A phenylalanine on a helix of the target, a STAS/SEC14 domain-containing protein from Bradyrhizobium, sits at the heart of this site, ringed by nonpolar side chains of a 64-residue minibinder.

Target sequence: MGALAELKRIIETESIDGIHLLNSPHDNPICSLSYDESIPCIAVVWRKYATSAQLRFVHEIILGMLTQHAADRILGDDSDLPIVHAEDQKWIVENWLPRARAAGLKAVATAVSLTFFGKVSIGSIHSKLAREIAIKDFHNIHSARMWLGSLSPQQLA

Starting binder: MKKIHKYAGGAEIADLEPFMTKDLAKAYIDVLKRRLKYHADELSELQKKITRERIKLLKEYVKE

Every structure and outcome here is computed, and none comes from an assay. Mutations are made in the binder, and each variant is compared with the template, the best design so far.

Does mutating leucine 58 to isoleucine make the binder–target association less stable?

Prediction: Yes, it becomes less stable. In the binder's third helix, Leu58 rests against target Leu7. Isoleucine is just as hydrophobic but branches nearer the backbone, which may suit this helix less well. The variant cannot be placed reliably, so its contacts are unknown.

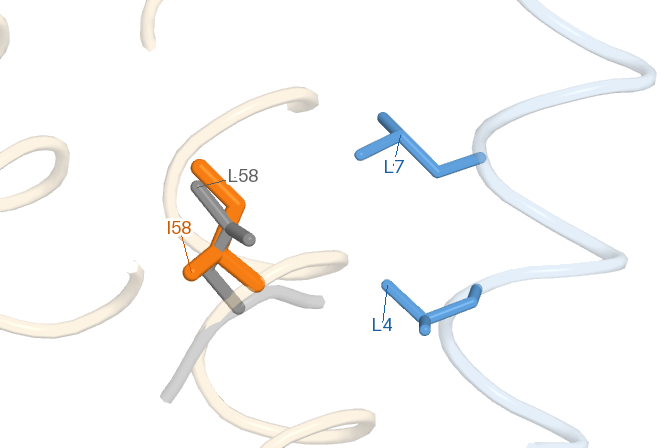
Leucine 58 (gray) to isoleucine (orange), overlaid on the template's pose, with target Leu4 and Leu7 in blue. These views use one predicted model apiece and draw its polar contacts as dashes; some don't hold up in repeat predictions, and the text doesn't count them.

True or false: isoleucine 13 to leucine, with arginine 34 to glutamate, makes a weaker binder.

Prediction: False, it becomes much stronger, and this variant is now the template. In the first helix, Leu13 keeps isoleucine's contacts with target Leu7 and Ile11. In the second, Arg34 only grazes target Ala53, whereas Glu34 lies against target Thr51 and hydrogen-bonds to it. That bond may help, but neither mutation is tested alone.

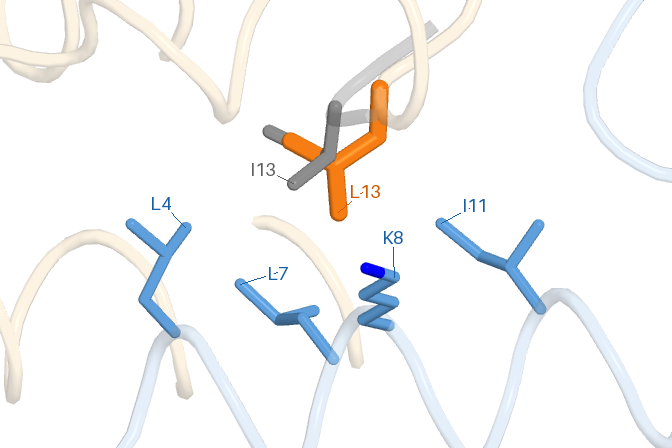
Isoleucine 13 to leucine, beside target Leu4, Leu7, Lys8 and Ile11.

Claim: combining aspartate 30 to lysine with leucine 58 to aspartate gives a better binder than the template. Agree or disagree?

Prediction: Disagree; it binds far worse. Either residue at 30 merely brushes target Ala53, while Asp58 gives up leucine's contact with target Leu7 and the binder shifts. Putting a charge at a hydrophobic contact is the likelier cause, though the pairing leaves this open.

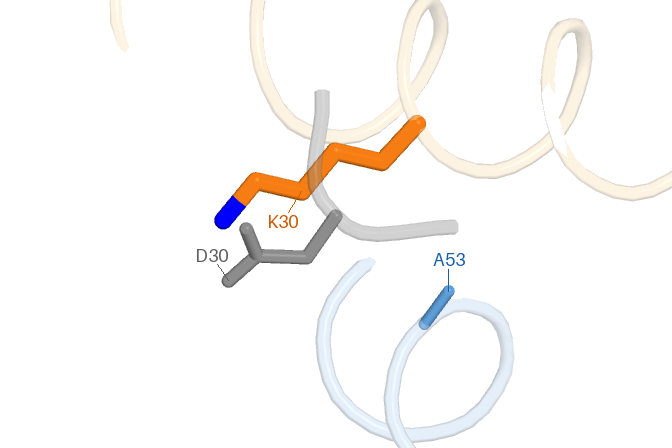
Aspartate 30 to lysine, near target Ala53.

True or false: relative to the template, glutamate 17 to phenylalanine would favor binding.

Prediction: False; it would strongly disfavor binding. Glu17, in the binder's first helix, leans on target Leu4. An aromatic ring might seem a natural partner for leucine, but no dependable arrangement emerges, so contacts cannot explain the loss.

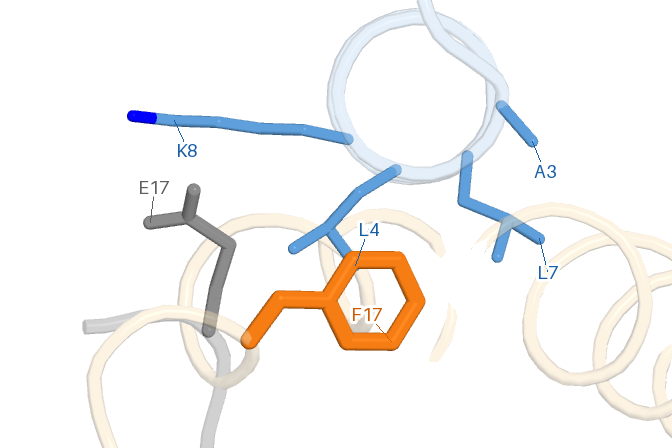
Glutamate 17 to phenylalanine, overlaid on the template's pose near target Ala3, Leu4, Leu7 and Lys8.

Does alanine 27 to tryptophan, with glutamate 42 to leucine, reduce affinity for the target?

Prediction: Yes, affinity seems to fall sharply. In the binder's second helix, Ala27 nestles against target Phe57 and Glu60, and Glu42 lies near the similarly charged target Asp27. The variant's placement is uncertain, but crowding by tryptophan could outweigh any relief from repulsion.

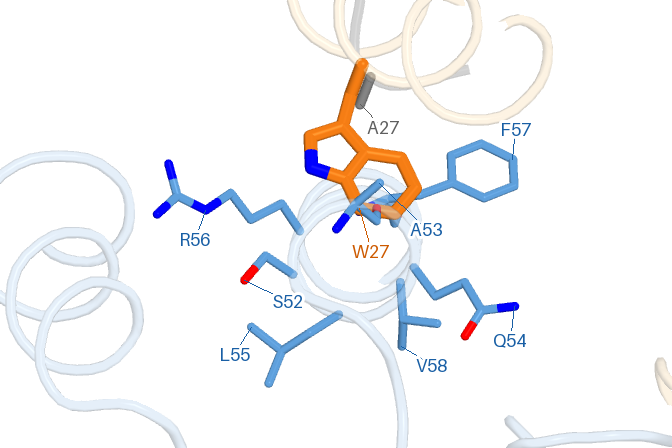
Alanine 27 to tryptophan, overlaid on the template's pose near target Ala53, Arg56 and Phe57.

What's the effect of arginine 35 to leucine on binding?

Prediction: Neutral. From the second helix, Arg35 hydrogen-bonds to the backbone of target Leu22 and forms a salt bridge with target Asp27. Leu35 instead touches target Asn23, and the binder shifts, gaining some contacts and losing others. The exchanges may cancel, and the template keeps arginine.

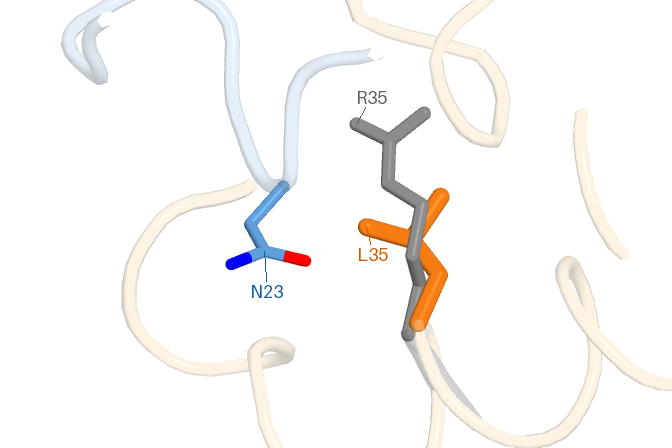
Arginine 35 to leucine beside target Asn23, with the template overlaid on the variant's pose.

Does glutamate 34 to tyrosine make the association less stable?

Prediction: Yes, far less stable. Tyr34 still touches target Thr51, but the hydrogen bond disappears and the binder moves, losing contacts that include its Ala11 with target Phe57. A compact carboxylate probably suits the threonine hydroxyl better than a bulky ring does.

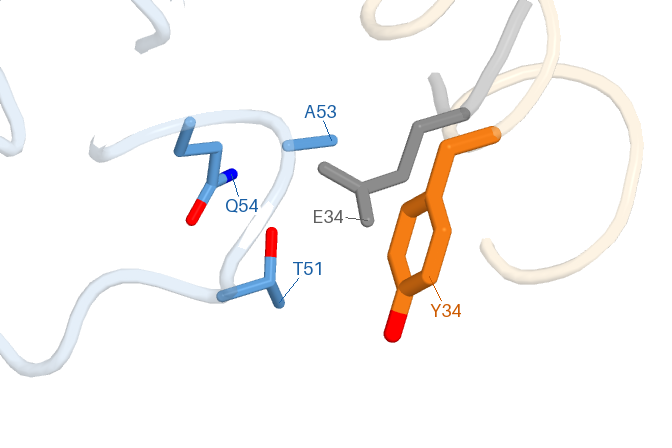
Glutamate 34 to tyrosine, with target Thr51, Ala53 and Gln54.

True or false: glutamate 12 to serine weakens the binder.

Prediction: False; its binding barely shifts. Glu12, in a binder loop, hydrogen-bonds to target Asn23, while the shorter serine finds no lasting partner. That bond appears dispensable.

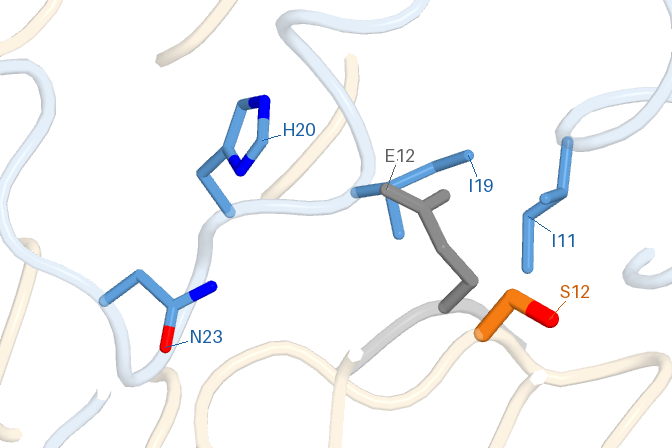
Glutamate 12 to serine, with target Ile11, Ile19, His20 and Asn23.

Claim: the phenylalanine 19 to isoleucine variant is a better binder than the template. Agree or disagree?

Prediction: Agree, it binds better and becomes the template. At this loop position, both side chains meet target Ile61, Gly64 and Gln68, so the contacts alone do not explain the gain. The smaller isoleucine may fit more comfortably against the target helix.

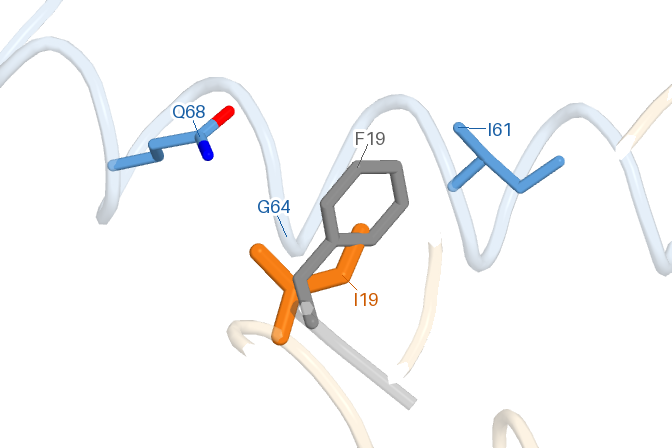
Phenylalanine 19 to isoleucine, with target Ile61, Gly64 and Gln68.

True or false: relative to the template, lysine 6 to leucine plus alanine 11 to lysine would favor binding.

Prediction: False; binding would be essentially unaffected. Binder Lys6 has no regular partner, whereas Leu6 touches target Cys31, Val58 and Ile61 and makes backbone hydrogen bonds with Ile30 and Cys31. Further along the loop, Lys11 loses alanine's contact with target Phe57. The binder shifts, and gains may offset losses.

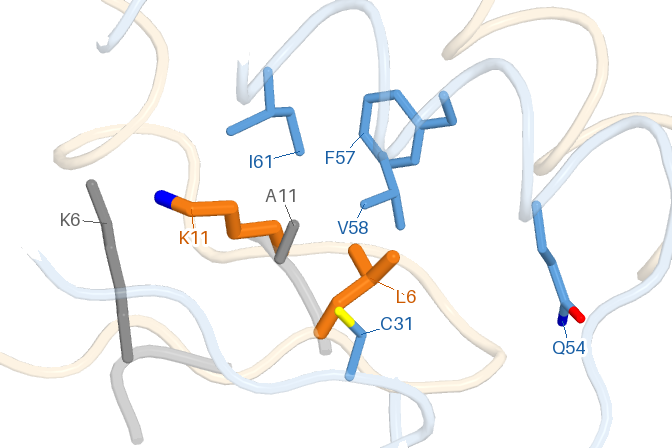
Lysine 6 to leucine and alanine 11 to lysine near target Cys31, Phe57, Val58 and Ile61, with the template overlaid on the variant's pose.

Does alanine 27 to isoleucine reduce the binder's affinity?

Prediction: Yes, affinity seems to drop steeply. Ile27 retains alanine's contacts with target Phe57 and Glu60 and adds Arg56. Touching more need not mean fitting better: the extra bulk may keep the helices from settling together.

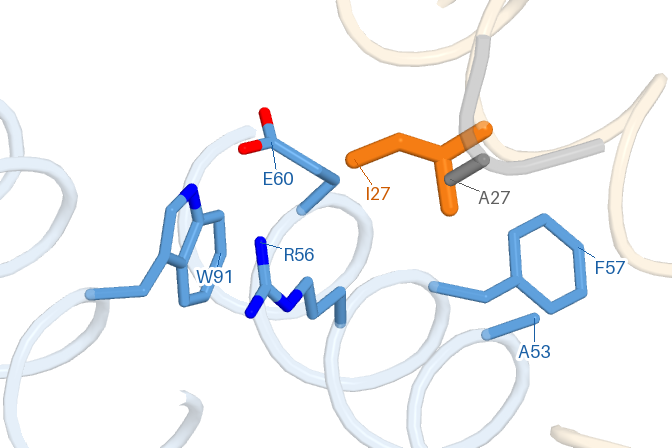
Alanine 27 to isoleucine, with target Arg56, Phe57 and Glu60.

How does glutamate 42 to valine affect binding?

Prediction: Neutral. Neither side chain holds a consistent contact with the target, which may explain the tolerance. New contacts elsewhere bring no clear benefit.

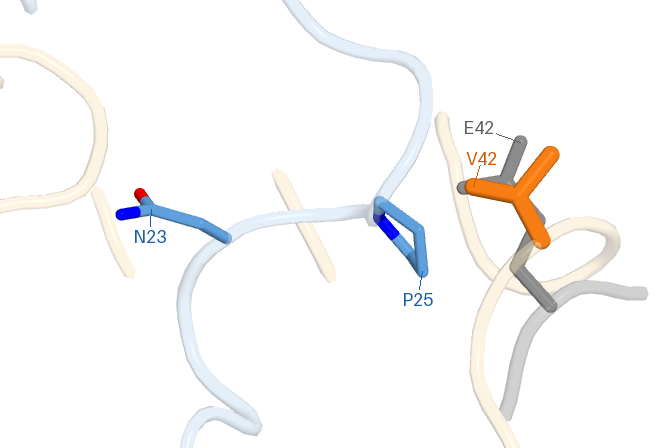
Glutamate 42 to valine, near target Asn23 and Pro25.

Does alanine 27 to leucine destabilize the association?

Prediction: Yes, it becomes much less stable. Leu27 reaches target Arg56 as well as alanine's partners Phe57 and Glu60, and the binder is displaced. Leucine is at home in helices, so size is the likeliest problem it shares with isoleucine and tryptophan here.

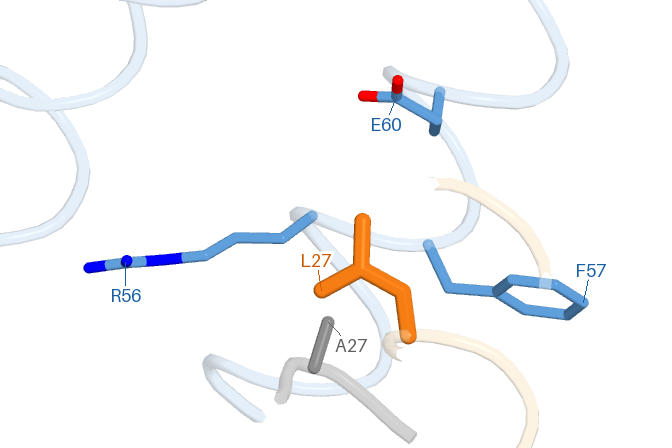
Alanine 27 to leucine, with target Arg56, Phe57 and Glu60.

True or false: isoleucine 19 to tryptophan makes a weaker binder.

Prediction: True, it becomes weaker. Trp19 keeps the contacts with target Ile61, Gly64 and Gln68, adds Met65 and hydrogen-bonds to Gln68. Yet the binder shifts and its Ala11 leaves target Phe57, suggesting that room for the large ring comes at a cost.

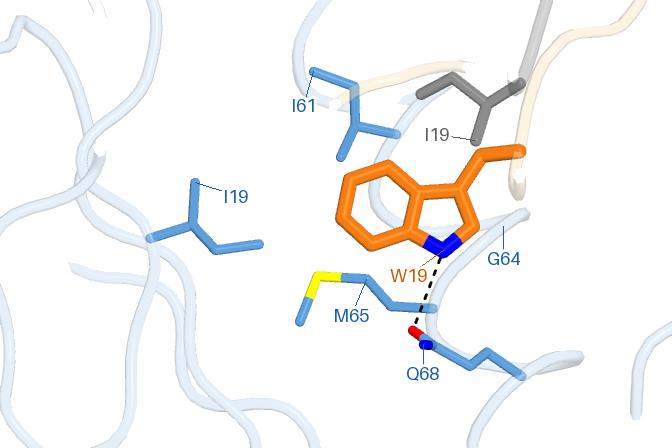
Binder isoleucine 19 to tryptophan, with target Ile61, Gly64, Met65 and Gln68.

Claim: the arginine 35 to tyrosine variant binds better than the template. Agree or disagree?

Prediction: Disagree; it's about equal. In this template, Arg35 only skims target Leu21, Leu22 and Asn23, and Tyr35 makes no persistent contact. As with leucine, the result suggests this side chain contributes little.

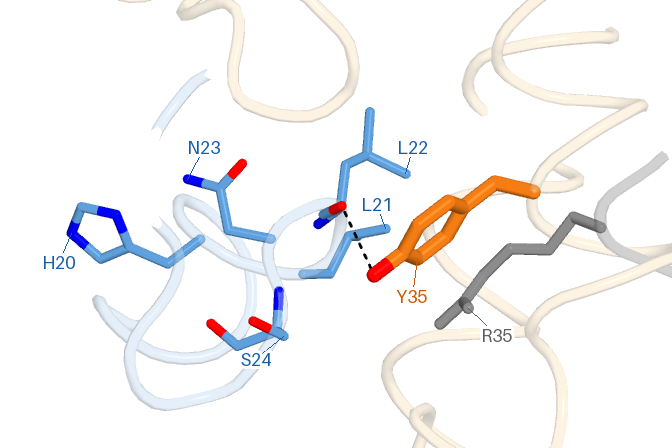
Arginine 35 to tyrosine, with target Leu21, Leu22 and Asn23.

True or false: relative to the template, aspartate 15 to leucine plus aspartate 23 to lysine would favor binding.

Prediction: False; binding would stay about the same. In the first helix, Leu15 reaches target Ile19, where aspartate has no stable contact. In the second, Asp23 forms a salt bridge with target Arg99 but sits near the negative Glu60. Lys23 escapes that repulsion only to lie against the positive Arg99. The binder shifts, and these trades may balance.

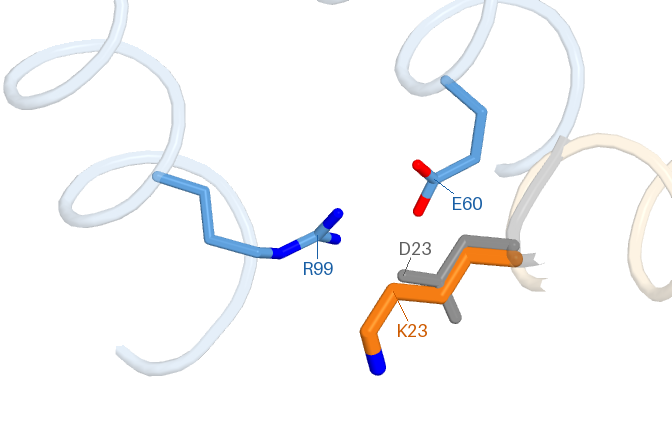
Aspartate 23 to lysine near target Glu60 and Arg99, with the template overlaid on the variant's pose.

Does leucine 16 to glutamate reduce affinity for the target?

Prediction: Yes, affinity seems to decrease greatly. Leu16, in the binder's first helix, presses against target Phe57 and Ile61. With Glu16 the binder docks differently, and the new side chain scarcely reaches target Glu14. Burying a carboxylate on that hydrophobic patch is probably too costly.

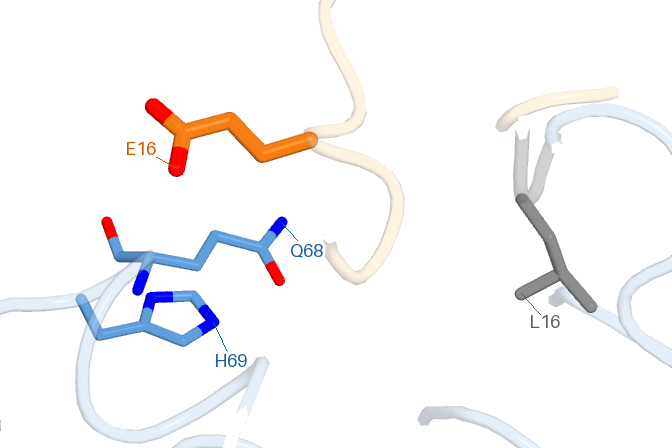
Leucine 16 to glutamate near target Gln68 and His69, with the template overlaid on the variant's pose.

The best design overall carries isoleucine 13 to leucine, phenylalanine 19 to isoleucine and arginine 34 to glutamate. It is predicted to bind far better than the start, with a confidently modelled interface.

Final binder: MKKIHKYAGGAELADLEPIMTKDLAKAYIDVLKERLKYHADELSELQKKITRERIKLLKEYVKE

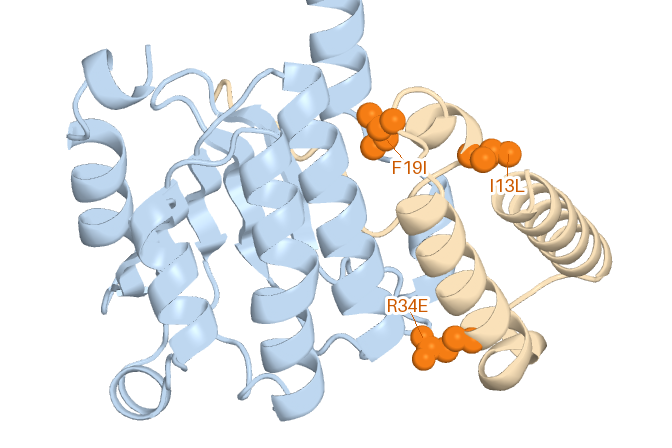
The final complex, with the target pale blue, the binder pale orange and side chains that differ from the start as orange spheres.

What does this target want from a binder? The predictions favor a hydrophobic cover over target Phe57 and Ile61, supplied by binder Tyr7, Ala11, Leu16, Ile19, Leu24, Ala27, Tyr28 and Val31. Within it, they favor a nonpolar side chain at 16, isoleucine over aromatic rings at 19, and tiny alanine at 27. Around it, they favor a glutamate at 34 that hydrogen-bonds to target Thr51, introduced together with Leu13, and keeping leucine at 58. Binder positions 12, 35 and 42 appear more forgiving. The changes to avoid are bulk at 27, a negative charge at 16 and probably 58, phenylalanine at 17 and tyrosine at 34.